# Minibinder variants against an HTH LytTR-type domain-containing protein

The target was an HTH LytTR-type domain-containing protein from Bacillota.

Target sequence: MLKLSSILYFVYCDEKVKVVVEDDLEYDVKHSLHFWESKLLSLNFFRCHKGYIVNLEKVNEIVPSFNSTAFLVLEKHKDTVPVGRKYIKAFKEIVNW

Starting binder sequence: MPENPTLKEAEELSKDIMKMLNERVKNLGKGVSPPAQRRLEPVKKEMLEDIQETLDEMKEKFKKTGDGKELARLFNEIFFQ

Here is the predicted structure of the unmutated complex.
Amino acid sequence: MLKLSSILYFVYCDEKVKVVVEDDLEYDVKHSLHFWESKLLSLNFFRCHKGYIVNLEKVNEIVPSFNSTAFLVLEKHKDTVPVGRKYIKAFKEIVNW
Amino acid sequence: MPENPTLKEAEELSKDIMKMLNERVKNLGKGVSPPAQRRLEPVKKEMLEDIQETLDEMKEKFKKTGDGKELARLFNEIFFQ
Repeated sequence: MLKLSSILYFVYCDEKVKVVVEDDLEYDVKHSLHFWESKLLSLNFFRCHKGYIVNLEKVNEIVPSFNSTAFLVLEKHKDTVPVGRKYIKAFKEIVNW
Repeated sequence: MPENPTLKEAEELSKDIMKMLNERVKNLGKGVSPPAQRRLEPVKKEMLEDIQETLDEMKEKFKKTGDGKELARLFNEIFFQ
């Protein structure tokens, strides 16, 4: 039912993994972020923070932040997604930033 | 800001940086959805803790070497970005 191309990001919140999709919809999903990271490894999804996986196809702008972090502005969506300090180096390499 | 501040100037610079960053972190996520704002709060807390740790490390380096250039550079980046 849910298309991969509609997914903006996964987030761990309230002891659950939620998937945020286009049109301000979100759903609870089973499994950990680690599971989803492995499942989506070849599909342009990236673990950008201990609590987030982002669809790189949907990143419209990268906003540098202090202390080796960043926030990702998403295509046609008001939420931003953090890039954690431990993830910034790998993120830069993947997106050639 | 001076390239080689005194110890007193370095301490005041550190306070100014932390005050500025607190305001900027507080305003992160302006305009995001209410659920996303709530989910960003632990991220903001993590950022402030990491920033404080970085500033503490820079202050210790200054006390050891007398070289406050890293603090001065960070201050300039904040105010001239």

All structures were computer models, and all effects on binding were predicted from them rather than measured.

## 1. Leu21→Tyr

Leu21→Tyr, in helix 1 of the binder, left predicted binding essentially unchanged. The leucine had rested against target Phe66. Tyrosine kept that contact and also reached target Asn67, while binder Leu40 lost its contact with target Pro82. The larger ring brought no net benefit, so the starting design remained the baseline.

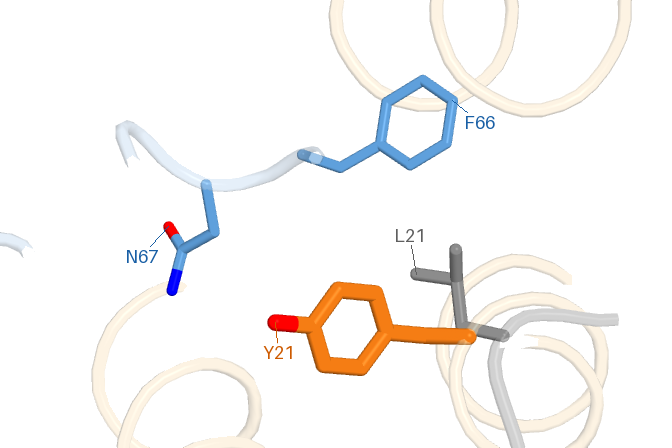
Leu21→Tyr beside target Phe66 and Asn67, with the old side chain in gray, the new one in orange and target residues in blue. Only one of the repeated predictions is pictured each time, with dashes for its possible hydrogen bonds; only those that persist from model to model count as bonds in the text.

## 2. Val43→Phe

With Val43→Phe in helix 2, predicted affinity fell sharply. Valine had made a nonpolar contact with target Pro82, and the variant could not be placed reliably on the target. A phenyl ring may be too bulky for the space that valine filled. The baseline was kept.

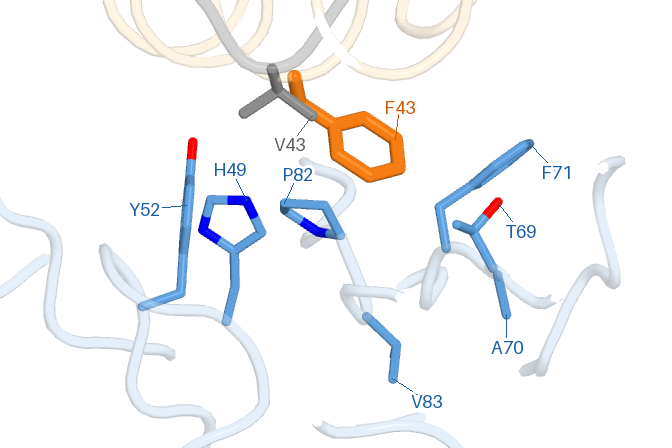
Val43→Phe among target residues including His49, Tyr52, Phe71 and Pro82.

## 3. Arg39→Met

The helix 2 mutation Arg39→Met gave a large predicted loss. Arginine had lain against target Val11 and Cys13, with a hydrogen bond to Tyr9 and a salt bridge to Glu26. The variant yielded no dependable model of the complex. Methionine is long and flexible but lacks the charged tip, so the polar interactions probably mattered. Arg39 stayed.

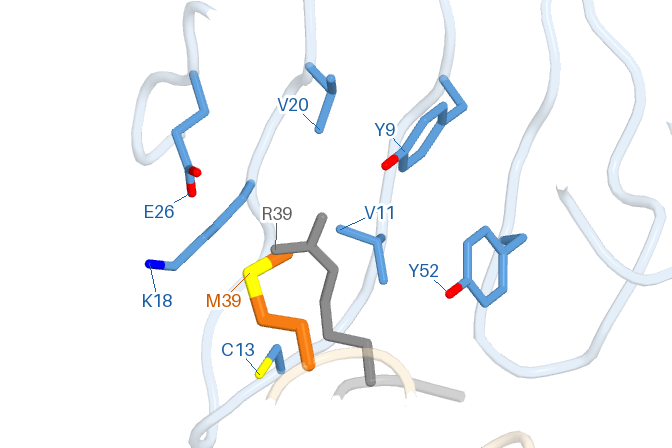
Arg39→Met with nearby target residues, including Tyr9, Val11, Cys13 and Glu26.

## 4. Met47→Val

Met47→Val, also in helix 2, ranked worse than the baseline and was dropped. Methionine had leaned on the ring of target Phe71. Where valine would sit was uncertain, but its shorter side chain may not reach that ring, and its branching near the backbone is less favorable in a helix.

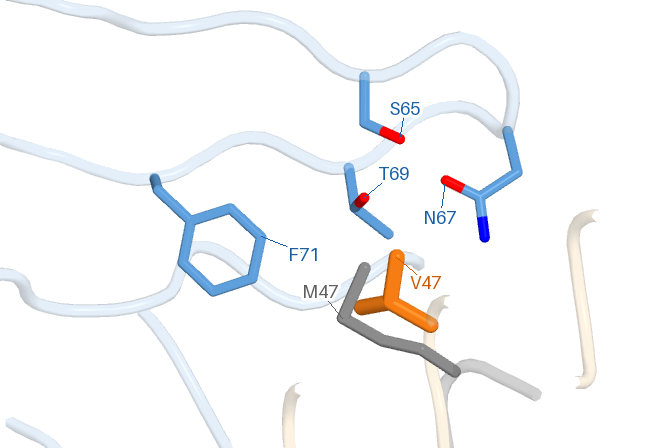
Met47→Val near target Ser65, Asn67, Thr69 and Phe71.

## 5. Met47→Ile

Predicted binding was reduced by Met47→Ile. No trustworthy arrangement emerged to show whether the contact with target Phe71 survived. Isoleucine is nonpolar and close to methionine in volume, but branches as valine does. Together the two results suggested a need for methionine's reach and flexibility, and the baseline retained it.

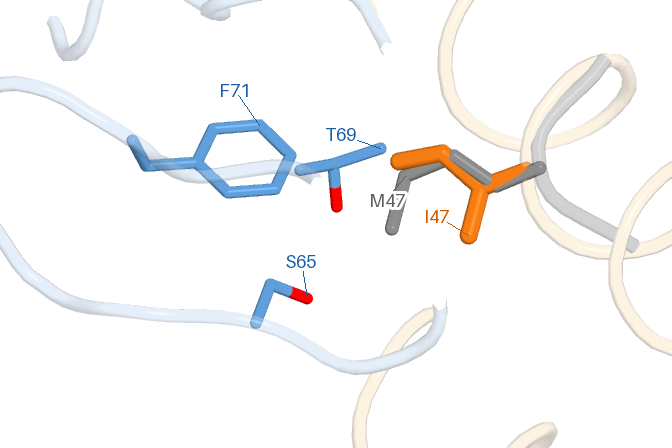
Met47→Ile near target Ser65, Thr69 and Phe71.

## 6. Gly31→Gln

Gly31→Gln, in the loop between helices 1 and 2, made the modelled interaction weaker. Glycine had only grazed target Lys78, and the variant's placement was unresolved, so the contacts did not explain the loss. The loop may need a backbone shape that glycine adopts more easily. The mutation was not kept.

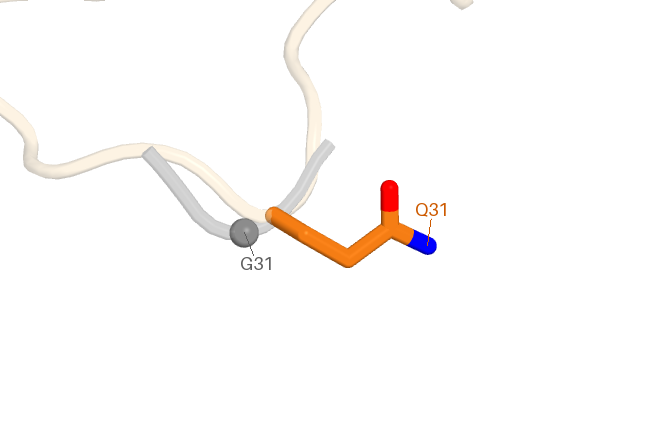
Gly31→Gln, with no target residue close enough to be drawn.

## 7. Leu21→Glu and Arg39→Met

A variant combining Leu21→Glu in helix 1 with Arg39→Met in helix 2 ranked far worse and was set aside. It put a charge where leucine had touched target Phe66 and removed the partner of target Glu26, and no reliable complex resulted. Arg39→Met alone had already caused a large predicted loss, so the effect of Glu21 could not be separated.

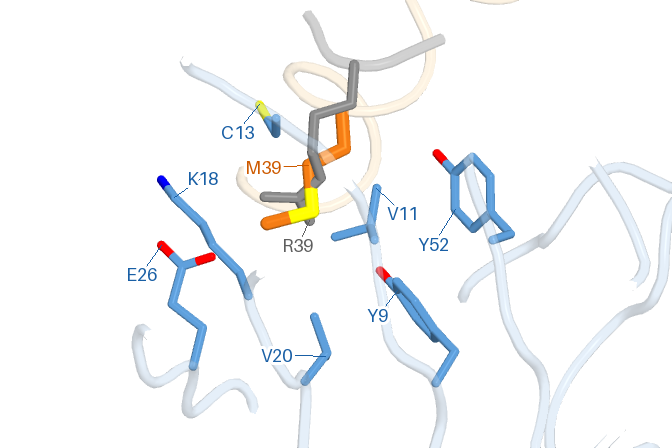
Arg39→Met in the double variant, with target residues including Tyr9, Val11, Cys13 and Glu26.

## 8. Ser33→Asn

Predicted affinity fell with the loop mutation Ser33→Asn. Serine had hydrogen-bonded to target Asp79 through both its backbone and its side chain. The new contacts could not be established. Asparagine can also donate hydrogen bonds, but its longer amide may not fit a geometry suited to a small hydroxyl. The baseline kept serine.

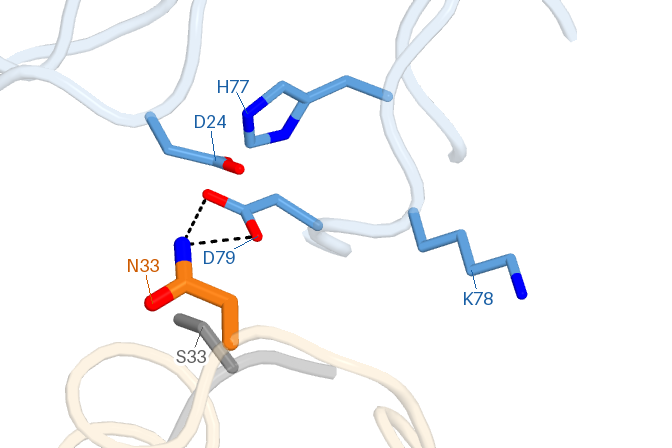
Ser33→Asn beside target Asp24, His77, Lys78 and Asp79.

## 9. Glu46→Arg

Glu46→Arg reversed a charge on helix 2, and predicted binding was greatly reduced. Glutamate had formed a hydrogen bond with target His49, whereas the variant had no well-defined position on the target. Arginine probably gave up that bond and brought a positive charge near target Lys50. It was not carried forward.

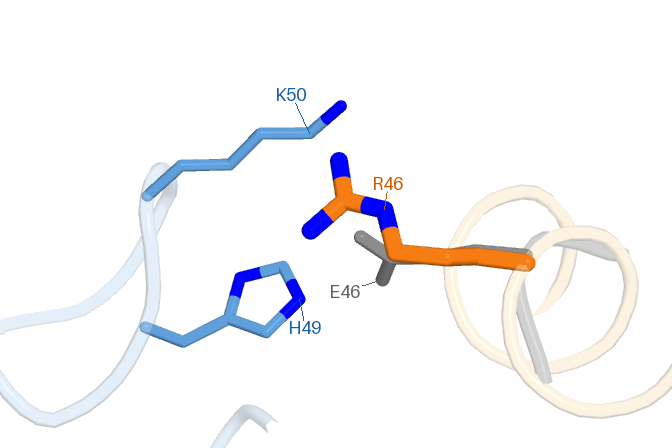
Glu46→Arg near target His49 and Lys50, with the variant laid onto the earlier design's pose.

## 10. Val32→Glu

Val32→Glu, in the binder loop, produced a predicted gain. Valine had sat against target Lys78 and Asp79. Glutamate lay against Asp79 and Thr80, hydrogen-bonding to both the backbone and the side chain of Thr80. These bonds apparently outweighed the nearby negative charge of Asp79 and the loss of binder Leu40's contact with target Pro82. This variant became the baseline.

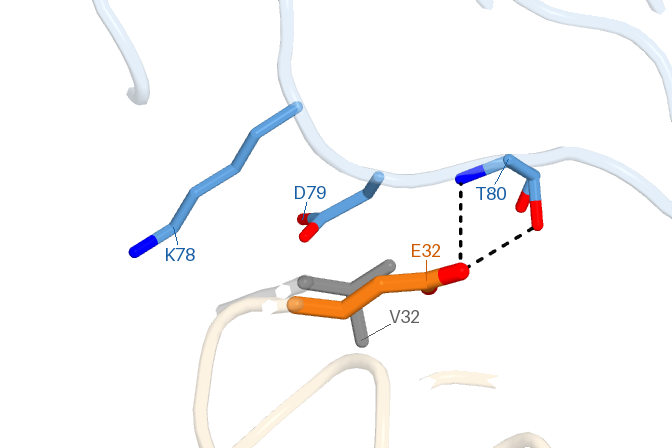
Val32→Glu beside target Lys78, Asp79 and Thr80.

## 11. Leu28→Met

The loop mutation Leu28→Met ranked about level with the new baseline. Leucine had contacted target Phe71, and methionine touched both Phe71 and Phe66. Binder Met47 also gained contact with Phe66, while binder Arg24 lost it. The packing seemed to have been redistributed without net benefit, and Leu28 was retained.

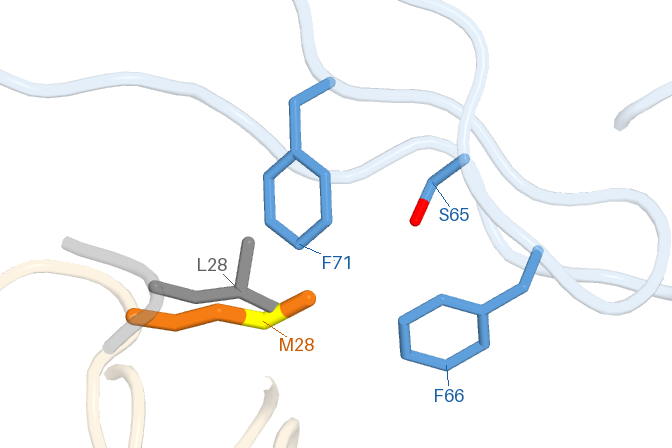
Leu28→Met near target Ser65, Phe66 and Phe71.

## 12. Glu32→Lys

The modelled interaction became much weaker with Glu32→Lys. The hydrogen bonds to target Thr80 disappeared, and lysine merely brushed target Lys78. Binder Ser33 also lost its bonds to target Asp79, and binder Arg39 its bond to target Tyr9, although binder Ile51 gained contact with target Phe66. Accepting hydrogen bonds from Thr80 appeared to matter more than complementing the charge of Asp79. Glu32 stayed.

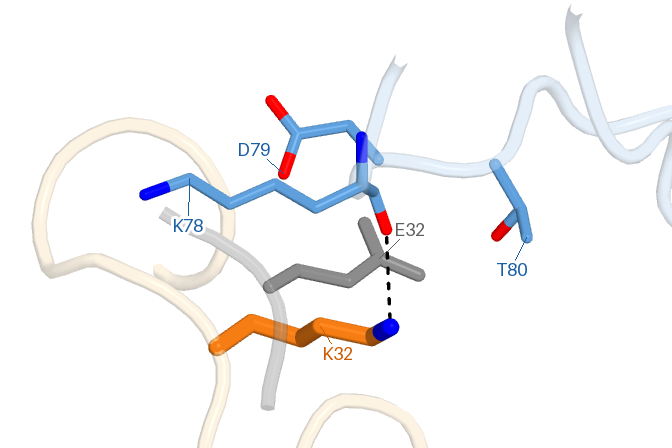
Glu32→Lys beside target Lys78, Asp79 and Thr80.

## 13. Val43→Ala

Val43→Ala in helix 2 led to a large predicted loss and was discarded. The complex could not be modelled with confidence, but alanine is probably too short to maintain valine's contact with target Pro82. Since phenylalanine had also fared badly, this position seemed to need an intermediate size.

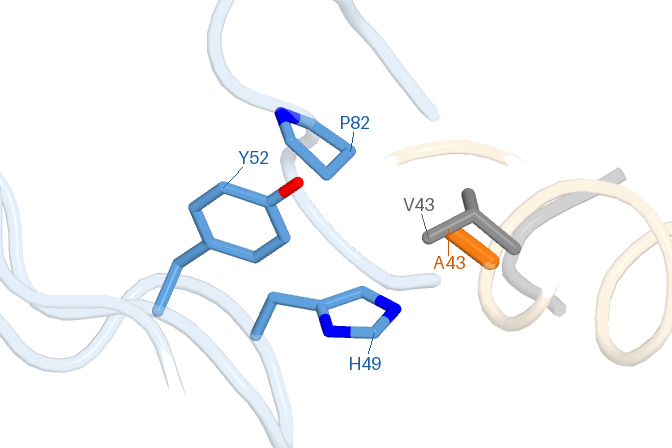
Val43→Ala near target His49, Tyr52 and Pro82.

## 14. Leu21→Ala and Ile78→Thr

When Leu21→Ala in helix 1 was paired with Ile78→Thr in helix 3, predicted binding improved. Alanine still contacted target Phe66, and threonine lightly touched target Asn67, whereas isoleucine had made no consistent contact. Elsewhere in the binder, Ile51 came against Phe66 and Phe79 against Asn67. Smaller side chains may have let the helices settle around these target residues, but neither mutation was tested alone. Both entered the baseline.

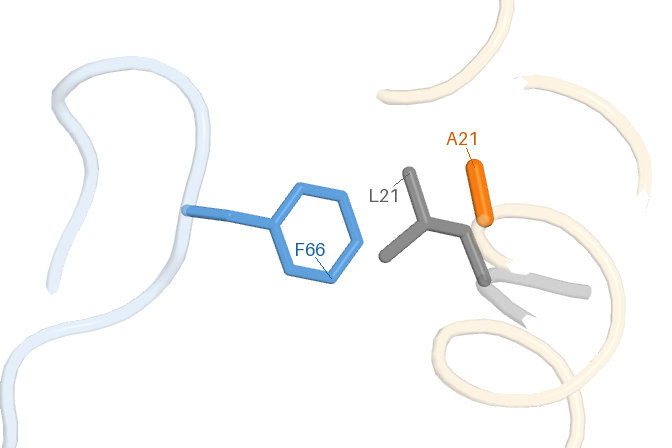
Leu21→Ala beside target Phe66.

## 15. Val25→Lys and Arg39→Tyr

Predicted affinity dropped steeply for Val25→Lys in helix 1 together with Arg39→Tyr in helix 2. The variant's binding arrangement was uncertain. Tyrosine cannot replace arginine's salt bridge to target Glu26, and lysine introduced a charge where valine had skimmed target Phe66. Either or both could have been responsible, and neither was kept.

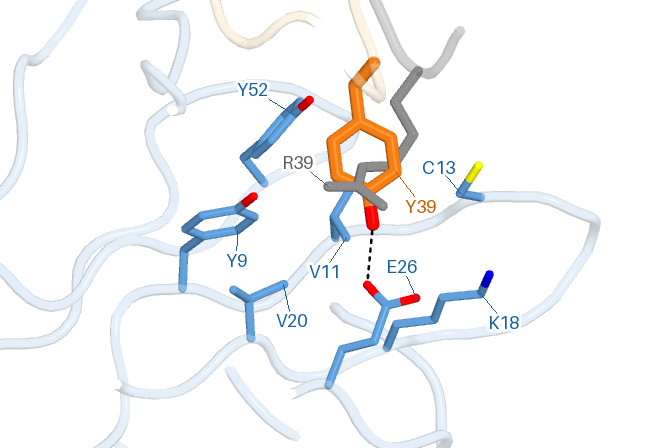
Arg39→Tyr among target residues including Tyr9, Val11, Cys13 and Glu26.

## 16. Arg39→Ile

The single mutation Arg39→Ile ranked far worse, leaving the baseline as it was. No credible model of the complex emerged. Isoleucine could in principle cover target Val11 and Cys13, but it cannot pair with Glu26. As with methionine, nonpolar bulk appeared to be a poor substitute for arginine's reach and charge.

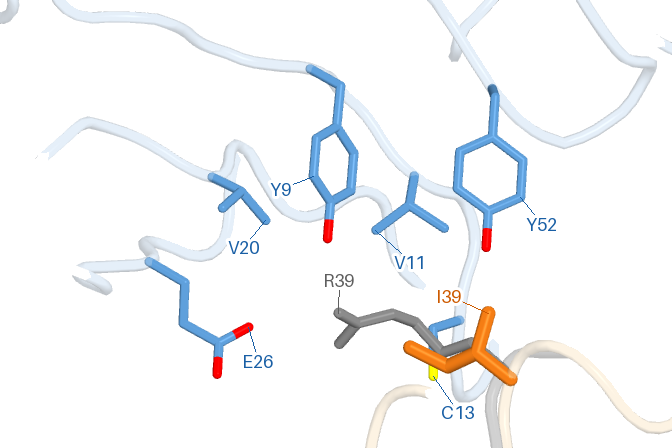
Arg39→Ile among target residues including Tyr9, Val11, Cys13 and Glu26.

## 17. Ile51→Ala

With Ile51→Ala in helix 2, predicted affinity rose sharply. Isoleucine had pressed against target Phe66 and Asn67, which alanine scarcely reached. However, binder Val25 and Met47 now met Phe66, and binder Asp50 regained the salt bridge to target Arg85 seen in the starting design, while binder Thr54 lost a hydrogen bond to Arg85. The isoleucine may have been obstructing a closer fit for its neighbors. The variant became the baseline.

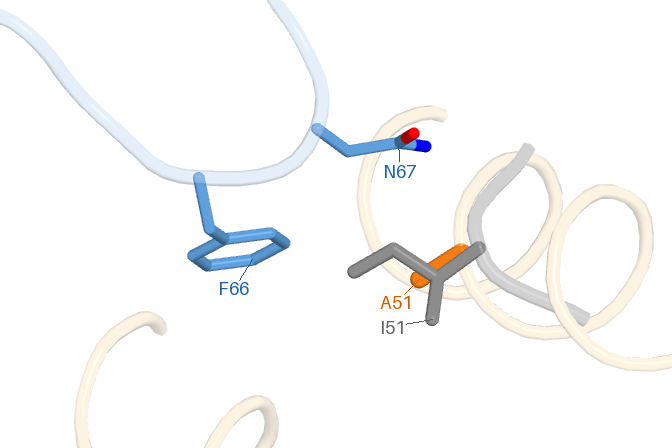
Ile51→Ala beside target Phe66 and Asn67.

## 18. Glu46→Tyr

Glu46→Tyr in helix 2 made the modelled interaction far weaker. Glutamate had held a hydrogen bond to target His49 and a salt bridge to Lys50. Tyrosine lay along target His49, Lys50, Gly51 and Tyr52 and hydrogen-bonded to the backbone of Tyr12, but the binder shifted.

Binder Arg39 gained salt bridges to target Asp24 and Asp79, and binder Pro42 met target Cys13. Meanwhile, binder Val25 and Leu28 came away from target Phe66 and Phe71, respectively, and binder Glu32 moved away from Asp79. The new contacts apparently did not make up for the lost charge pair and aromatic packing. Glu46 was retained.

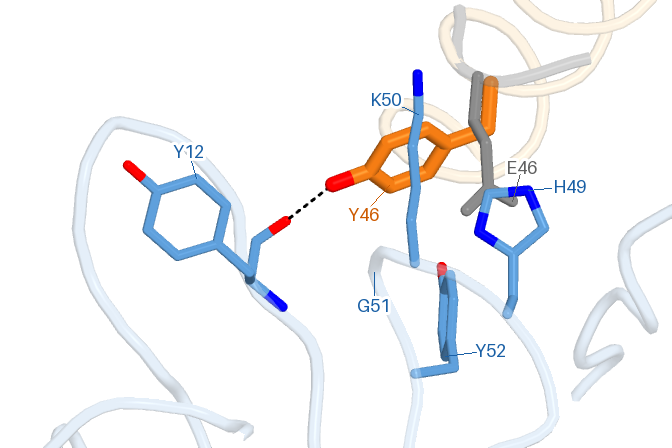
Glu46→Tyr near target Tyr12, His49, Lys50, Gly51 and Tyr52, with the old binder laid onto the new pose.

## The final design and what the predictions favor

The best design was variant 17, carrying Leu21→Ala, Val32→Glu, Ile51→Ala and Ile78→Thr. It ranked far better than the starting design, and its interface was modelled with confidence.

Final binder sequence: MPENPTLKEAEELSKDIMKMANERVKNLGKGESPPAQRRLEPVKKEMLEDAQETLDEMKEKFKKTGDGKELARLFNETFFQ

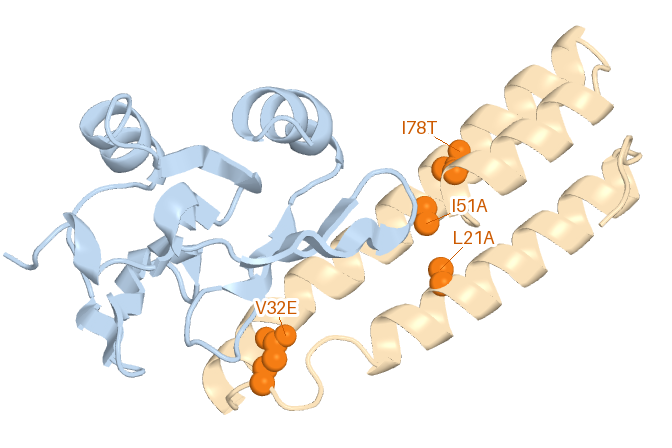
The whole final complex, with the target in pale blue, the binder in pale orange and side chains that differ from the start as orange spheres.

The predictions favor a binder whose helix 2 combines matched charges with well-fitted nonpolar side chains. Binder Arg39 pairs with target Glu26 while covering Val11 and Cys13, and binder Glu46 engages target His49 and Lys50. Binder position 43 suits a medium-sized valine against target Pro82, and position 47 a flexible methionine against target Phe66 and Phe71. Binder Asp50 and Glu53 pair with target Arg85, though neither was varied.

In the binder loop, the models prefer a hydrogen-bond acceptor such as Glu32 for target Thr80, a small Ser33 hydroxyl for target Asp79, and glycine at position 31. Around target Phe66 and Asn67, they favor leaving room, with alanine at binder position 51 and the jointly tested Ala21 and Thr78.

The predictions argue against replacing binder Arg39 or Glu46, greatly resizing Val43, placing valine or isoleucine at 47, or putting lysine at 32. Extra contacts alone, as with Tyr21, Met28 or Tyr46, brought no predicted gain.